The target was AN7484, an uncharacterized protein from Emericella nidulans, and the sequence used may be just one domain of it. The site spanned several beta strands and nearby loops, mixing hydrophobic patches with polar and charged side chains.

Target sequence: MAGFASANLLERVPEDEVLPAEFTVKAPPETDIWAKPPSTERFNAPILYKSIPLDTFKRARVAFSANWSQKYDQGGLIIVLNGNSGDRKWVKTGIEFTHDKPHLSTVAKDRWADWSLLPVPSGGTGATLEVVREPDDSLWIYLIQGVQKSPIREVTWVFAEEDVRDAWIGVYAARPSSAGGDLVVNFASLIIEVTDSTTK

The starting design was a 90-residue minibinder: GKRYKAYMLEYYDEEGNLMVIYLYFVFEGGKVYLTLKVYDLNDDAPNFIRPIKEIEAELTEEQFEEFMKKVYELAEEGLVKLVVLYQSKD

The predicted pose of the binder on its target:
Amino acid sequence: MAGFASANLLERVPEDEVLPAEFTVKAPPETDIWAKPPSTERFNAPILYKSIPLDTFKRARVAFSANWSQKYDQGGLIIVLNGNSGDRKWVKTGIEFTHDKPHLSTVAKDRWADWSLLPVPSGGTGATLEVVREPDDSLWIYLIQGVQKSPIREVTWVFAEEDVRDAWIGVYAARPSSAGGDLVVNFASLIIEVTDSTTK
Amino acid sequence: GKRYKAYMLEYYDEEGNLMVIYLYFVFEGGKVYLTLKVYDLNDDAPNFIRPIKEIEAELTEEQFEEFMKKVYELAEEGLVKLVVLYQSKD
Repeated sequence: MAGFASANLLERVPEDEVLPAEFTVKAPPETDIWAKPPSTERFNAPILYKSIPLDTFKRARVAFSANWSQKYDQGGLIIVLNGNSGDRKWVKTGIEFTHDKPHLSTVAKDRWADWSLLPVPSGGTGATLEVVREPDDSLWIYLIQGVQKSPIREVTWVFAEEDVRDAWIGVYAARPSSAGGDLVVNFASLIIEVTDSTTK
Repeated sequence: GKRYKAYMLEYYDEEGNLMVIYLYFVFEGGKVYLTLKVYDLNDDAPNFIRPIKEIEAELTEEQFEEFMKKVYELAEEGLVKLVVLYQSKD
């Protein structure tokens, strides 16, 4: 897909193809995105993304579902802030399988991962999530359920970061368990909306 | 070589549900090949990540221009929000 790149995927994304409206990301076992310094840092899970200047970000939205079956199976949207020194900060939001059922999951990592959870309100295996830059320069995360747009998390610091070489905006999947083979997360209707840089 | 244009239209149906139309055009050999998919993003539906309608069509370049003129008119009227996903140069 033109404008899309991948991290930790086995197959390269063809530059001259448009990302299909429906697509999958496969996560092998023993993959994760997590940080608990100094002892733990994991960033080996597949990500499909656009690289943008952070200040152009407006919103991203995707619908997704998977057959979550192993502890910590996960997938959804991710924002990664790549610092000039190589330091990374990120927010991932999606579904994560824990306590024997899927949960809406958000992890914000400035330095340490800070995790919030609630059971998927529909009781199903999928969700539509949207991440939005609001006028006060905070990041808000919404669950879309037909006519309702329910807030599930605010992250206050993303757009205040000044040491950002580029931002990755996209989707991810991970299977931290050593069992179960590949996790397949199905995505549909991904939108990444940015400001028109030509207006500058 | 082939050229591509991809767009997404967002609109709300009569009940207020967010609906999405994906438009994918392939320009090759003086013809335009359209794939159109409609999604209902209500997560209570078992198949919300699959299109509820899918159309494939072959257009002339003139028909493509007429189609997009109507899309832009709907967007200007506020009936849909148009998001440009990709456009090839040329």

All structures and outcomes here were computed predictions, and none was checked at the bench. Each design was compared with the best one up to that point, which I'll call the parent sequence. Edited positions always belong to the binder.

The first design combined V20T on strand 2 with D44E in a loop. V20 had only grazed target R61 and S189, and D44 had grazed target S122. The prediction classed the pair as strongly affinity-enhancing, and it became the parent sequence. T20 hydrogen-bonded to S189, E44 rested against S122, and binder M8, L41 and D43 gained contacts with target I191, T128 and A127, respectively. Threonine adds a hydroxyl to a valine-like shape and glutamate reaches farther than aspartate, so either edit could have contributed.

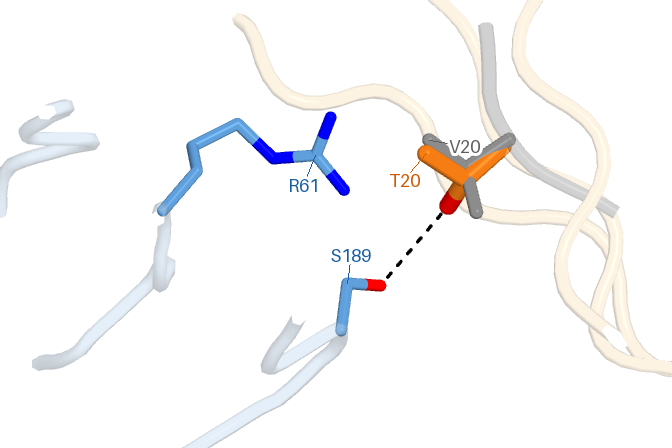
V20T beside target R61 and S189, with the old side chain gray, the new one orange and target residues blue. In every panel, a dashed line is a polar contact in that particular model; the text follows the consensus of the predictions, so the two can differ.

Next came Y24L, on strand 2, where the tyrosine had leaned on target V18. The predicted call was slightly better binding, and the edit was carried forward. L24 kept the same contact. An aliphatic side chain may have suited the valine a little better, with no need for a ring or hydroxyl.

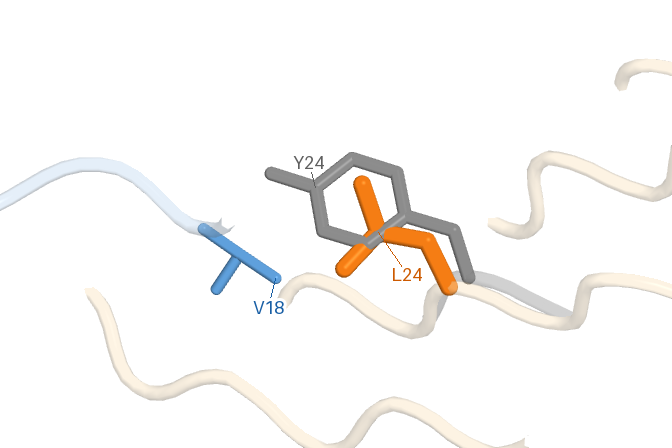
Y24L beside target V18.

E10L on strand 1 was paired with the loop edit I49N. E10 had formed salt bridges with target R59 and R61, while I49 had touched target A63, F64 and A188. Judged against the parent sequence, the modelled hold was far looser, and the pair was dropped. L10 traded the salt bridges for contact with target I191, and binder L18 lost target R61 and I144. N49 kept its neighbors and added hydrogen bonds to target S65 and the N186 backbone. I suspect the lost charge pairing, although neither edit was tried alone.

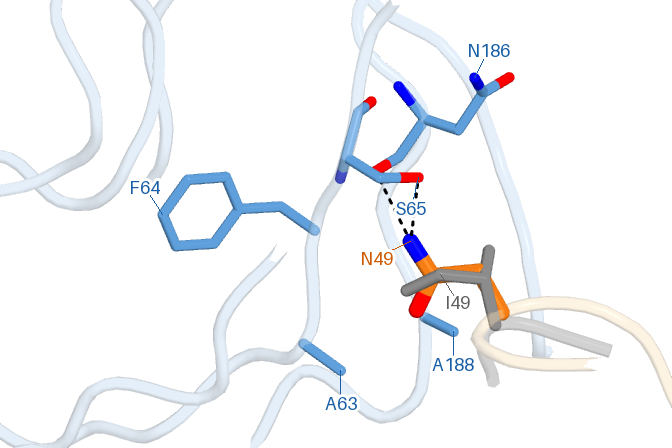
I49N among target A63, F64, S65, N186 and A188.

L41R replaced a loop leucine that had lain against target R61 and T128, with a backbone hydrogen bond to the latter. Predicted affinity fell sharply, so the leucine stayed. R41 touched target A63 instead, and binder T20, Y22 and Y39 each lost some packing. A long, positive side chain was probably unwelcome next to R61.

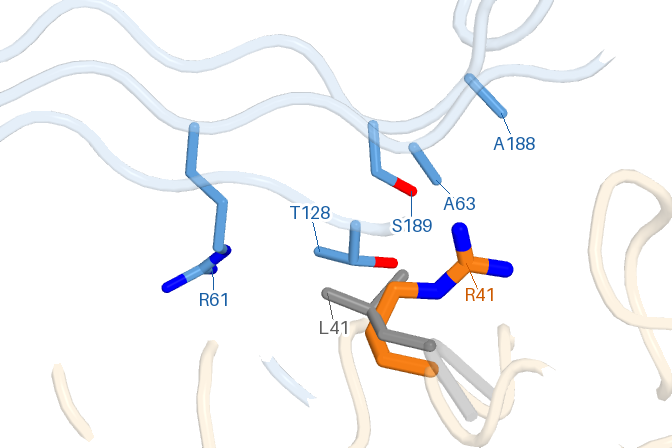
L41R with target R61, A63, T128, A188 and S189.

Another design joined N17F on strand 2 with K37R on strand 3. N17 had contacted target G146, and K37 had made a salt bridge with target E22. Adding both was expected to leave binding about the same, and neither was kept. F17 covered target G146 and V147, while R37 gave up the salt bridge and touched target A21. A gain and a loss may have cancelled, or both may have been minor.

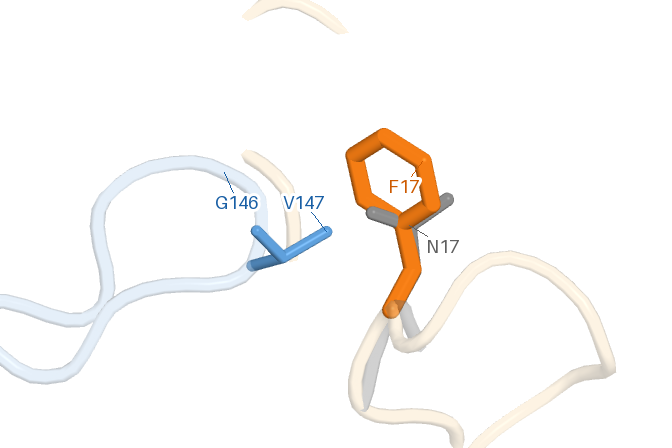
N17F beside target G146 and V147.

L41T put a small polar residue in place of the loop leucine that touched target R61 and T128. The prediction classed it as roughly affinity-neutral, and the parent sequence stood. T41 lost the leucine's contacts but hydrogen-bonded to the backbone of target G146. Binder L18 also gained a backbone bond to G146 while leaving target R61 and I144. The new bonds plausibly made up for the lost packing.

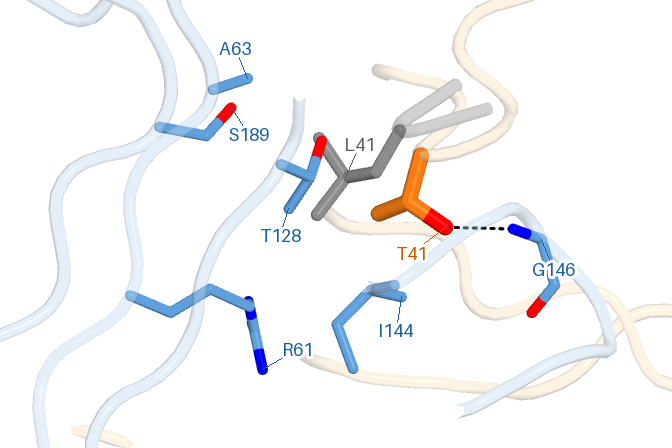
L41T with target R61, A63, T128, I144, G146 and S189.

On strand 1, Y4M removed a tyrosine that had sat against target V18 and hydrogen-bonded to the backbone of target D16. The predicted call was no real change in binding, so the edit was set aside. M4 touched target E17 and V18 without that hydrogen bond, which suggested that hydrophobic contact was enough here.

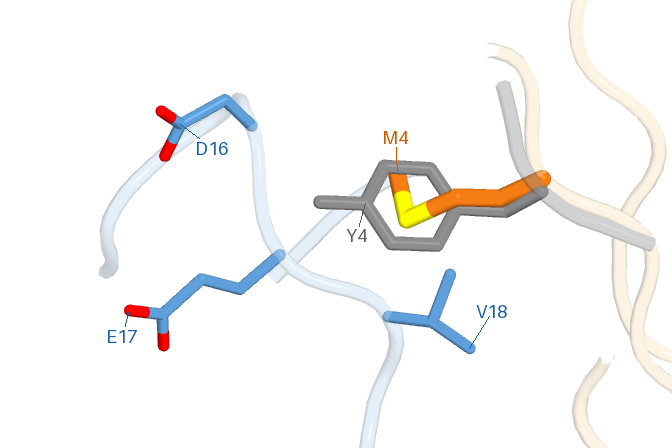
Y4M near target D16, E17 and V18.

M8F, also on strand 1, changed a methionine lying against target S189 and I191. Relative to the parent sequence, the computed hold was looser, and methionine was retained. F8 reached the same residues, but packing was lost between binder T20 and target S189, binder Y22 and target P20, and binder L41 and target R61. The rigid ring may have nudged its surroundings out of place where flexible methionine could adapt.

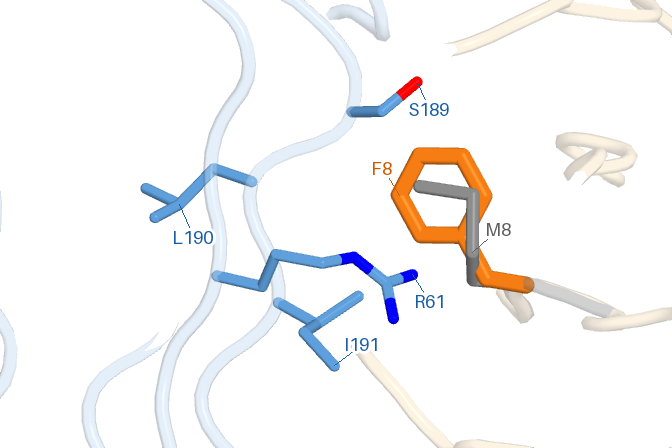
M8F with target R61, S189, L190 and I191.

Y22V and Y39L were made together on strands 2 and 3. Y22 had touched target P20 and A21 and hydrogen-bonded to the target's L19 backbone. Y39 had touched target A21, E22 and A188 and hydrogen-bonded to E22. Predicted affinity was greatly reduced, and the design was discarded. The binder could not be placed reliably, so there were no new contacts to interpret. Removing both rings and their hydroxyls may have left this stretch of the target with too little support.

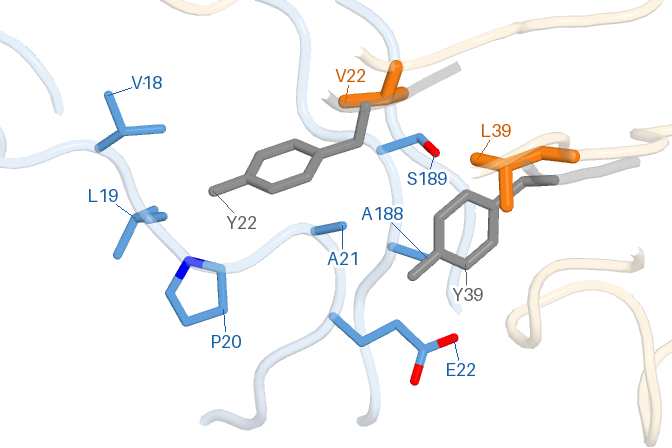
Y22V and Y39L with target V18 through E22, A188 and S189.

I49L changed the branching of the loop residue next to target A63, F64 and A188. It was expected to make binding slightly tighter, and it joined the parent sequence. L49 kept A63 and F64 and exchanged A188 for target S65 and N186, while binder K37 lost its salt bridge to target E22. Leucine's shape perhaps sat a little more comfortably in this loop.

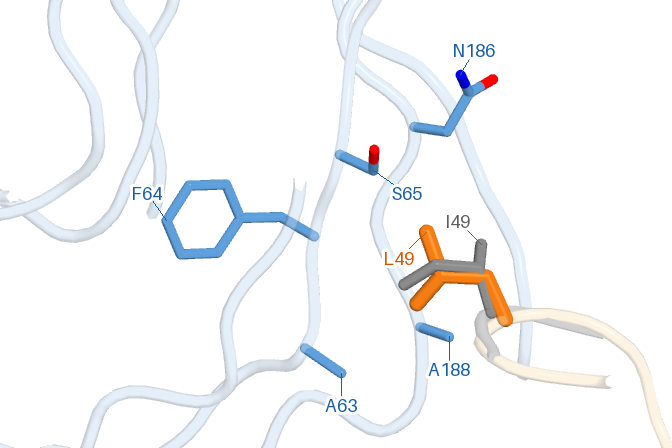
I49L among target A63, F64, S65, N186 and A188.

L49G then removed that side chain from its place against target A63, F64, S65 and N186. The computed classification was about neutral, and leucine remained. G49 only brushed target E22 and A188, and the salt bridge from binder K37 returned. That may have compensated, or the packing at position 49 may have been worth little.

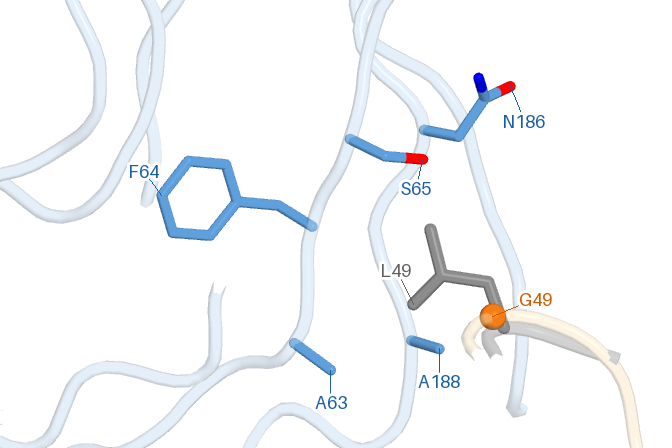
L49G among target A63, F64, S65, N186 and A188.

L41H brought a polar ring to the loop position where leucine met target R61 and T128. The predicted call was reduced binding, so it was not adopted. H41 touched target A63 and hydrogen-bonded to target S189, while binder T20 lost its own bond to that serine. Histidine may have competed with T20. Since threonine was tolerated here and arginine was not, poor accommodation of a larger polar group seemed a likelier cause than losing the leucine's contacts.

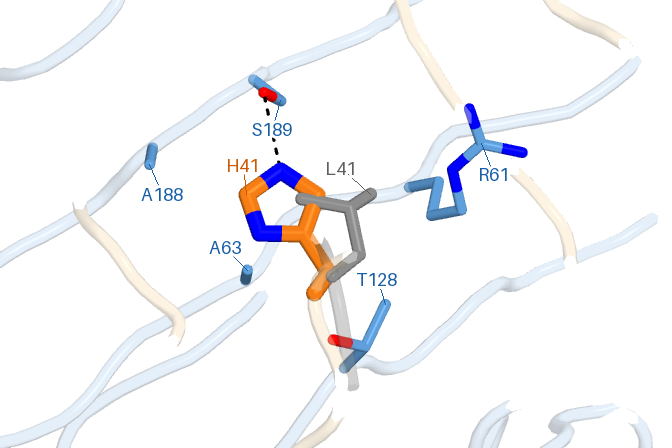
L41H with target R61, A63, T128, A188 and S189.

Y39V shortened the strand 3 residue that contacted target A21, E22 and A188 and hydrogen-bonded to E22. Against the parent sequence, the modelled hold was neither firmer nor looser, and the tyrosine stayed. V39 hardly reached target A188 and S189, but binder K37 and P51 picked up contacts with E22, possibly filling in. This hinted that the earlier double edit had suffered from losing Y22, or both tyrosines together, although it had used leucine at position 39.

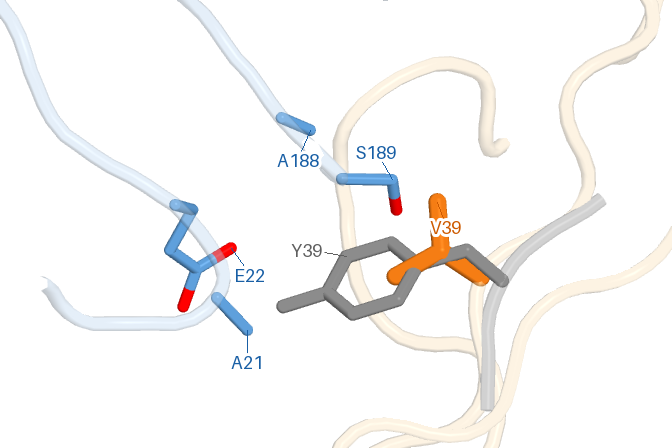
Y39V with target A21, E22, A188 and S189.

Y4K placed a charge on strand 1, where the tyrosine had rested on target V18. Predicted affinity dipped slightly, and the edit was left out. K4 formed a salt bridge with target D16 but left V18, as did binder L24. A probably exposed salt bridge seemed not quite to repay the lost hydrophobic contact.

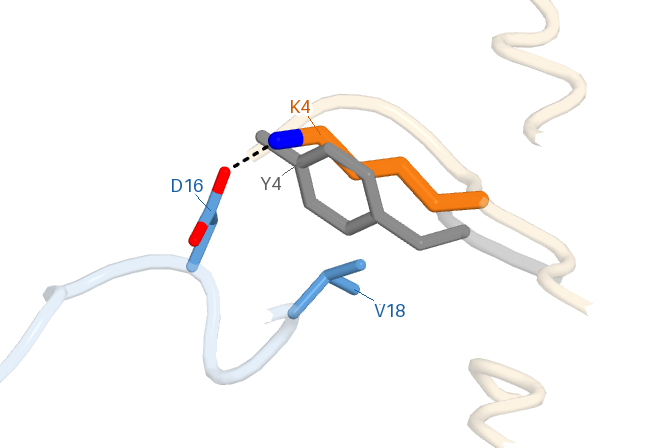
Y4K near target D16 and V18.

Y4L was combined with Y12L, both on strand 1. Y4 had touched target V18, whereas Y12 had no consistent partner on the target. Adding the pair was expected to make no appreciable difference to binding, and the parent sequence was unchanged. L4 still met V18 and L12 still lacked a steady contact, in keeping with position 4 accepting several hydrophobic shapes.

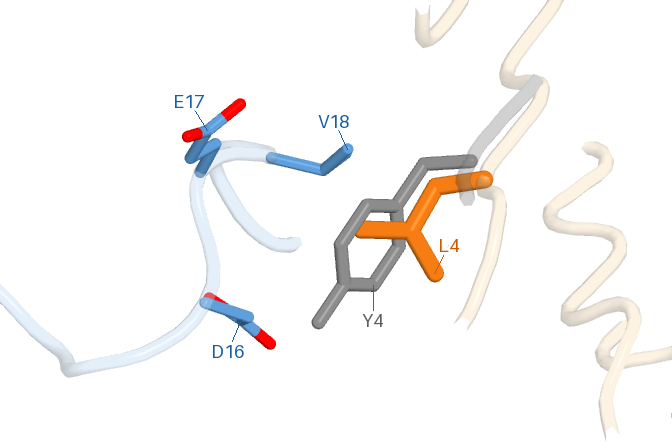
Y4L near target D16, E17 and V18.

The best design overall carried V20T, Y24L, D44E and I49L. It had a confidently modelled interface and was predicted to bind far better than the start: GKRYKAYMLEYYDEEGNLMTIYLLFVFEGGKVYLTLKVYDLNDEAPNFLRPIKEIEAELTEEQFEEFMKKVYELAEEGLVKLVVLYQSKD

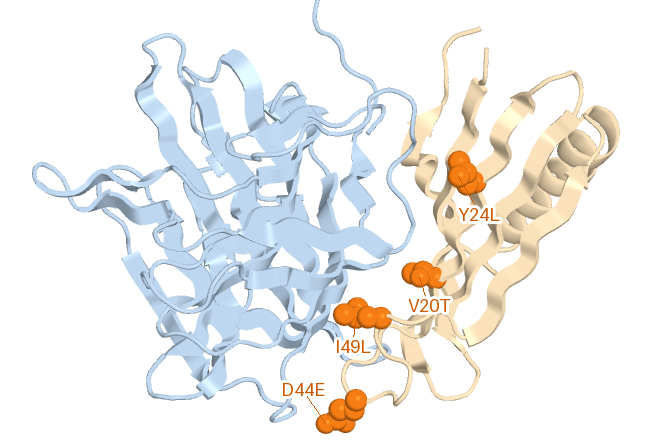
The whole final complex, with the target pale blue, the binder pale orange and side chains that differ from the start shown as orange spheres.

For a binder to this site, the predictions favored hydrophobic packing with a few well-placed polar partners. The largest gain came jointly from threonine at position 20, bonded to target S189, and glutamate at 44, reaching target S122. Flexible methionine was preferred to phenylalanine at 8, and hydrophobic residues at 4 and 24 suited target V18. I would also keep the acid at 10 facing target R59 and R61, and the tyrosine at 22 along target L19 to A21, though the evidence for both came from paired edits.

Positions 39 and 49 were more forgiving, with leucine slightly ahead of isoleucine at 49, and position 41 accepted leucine or threonine. The predictions argued against arginine or histidine at 41, against replacing the tyrosines at 22 and 39 together and, more mildly, against lysine at 4.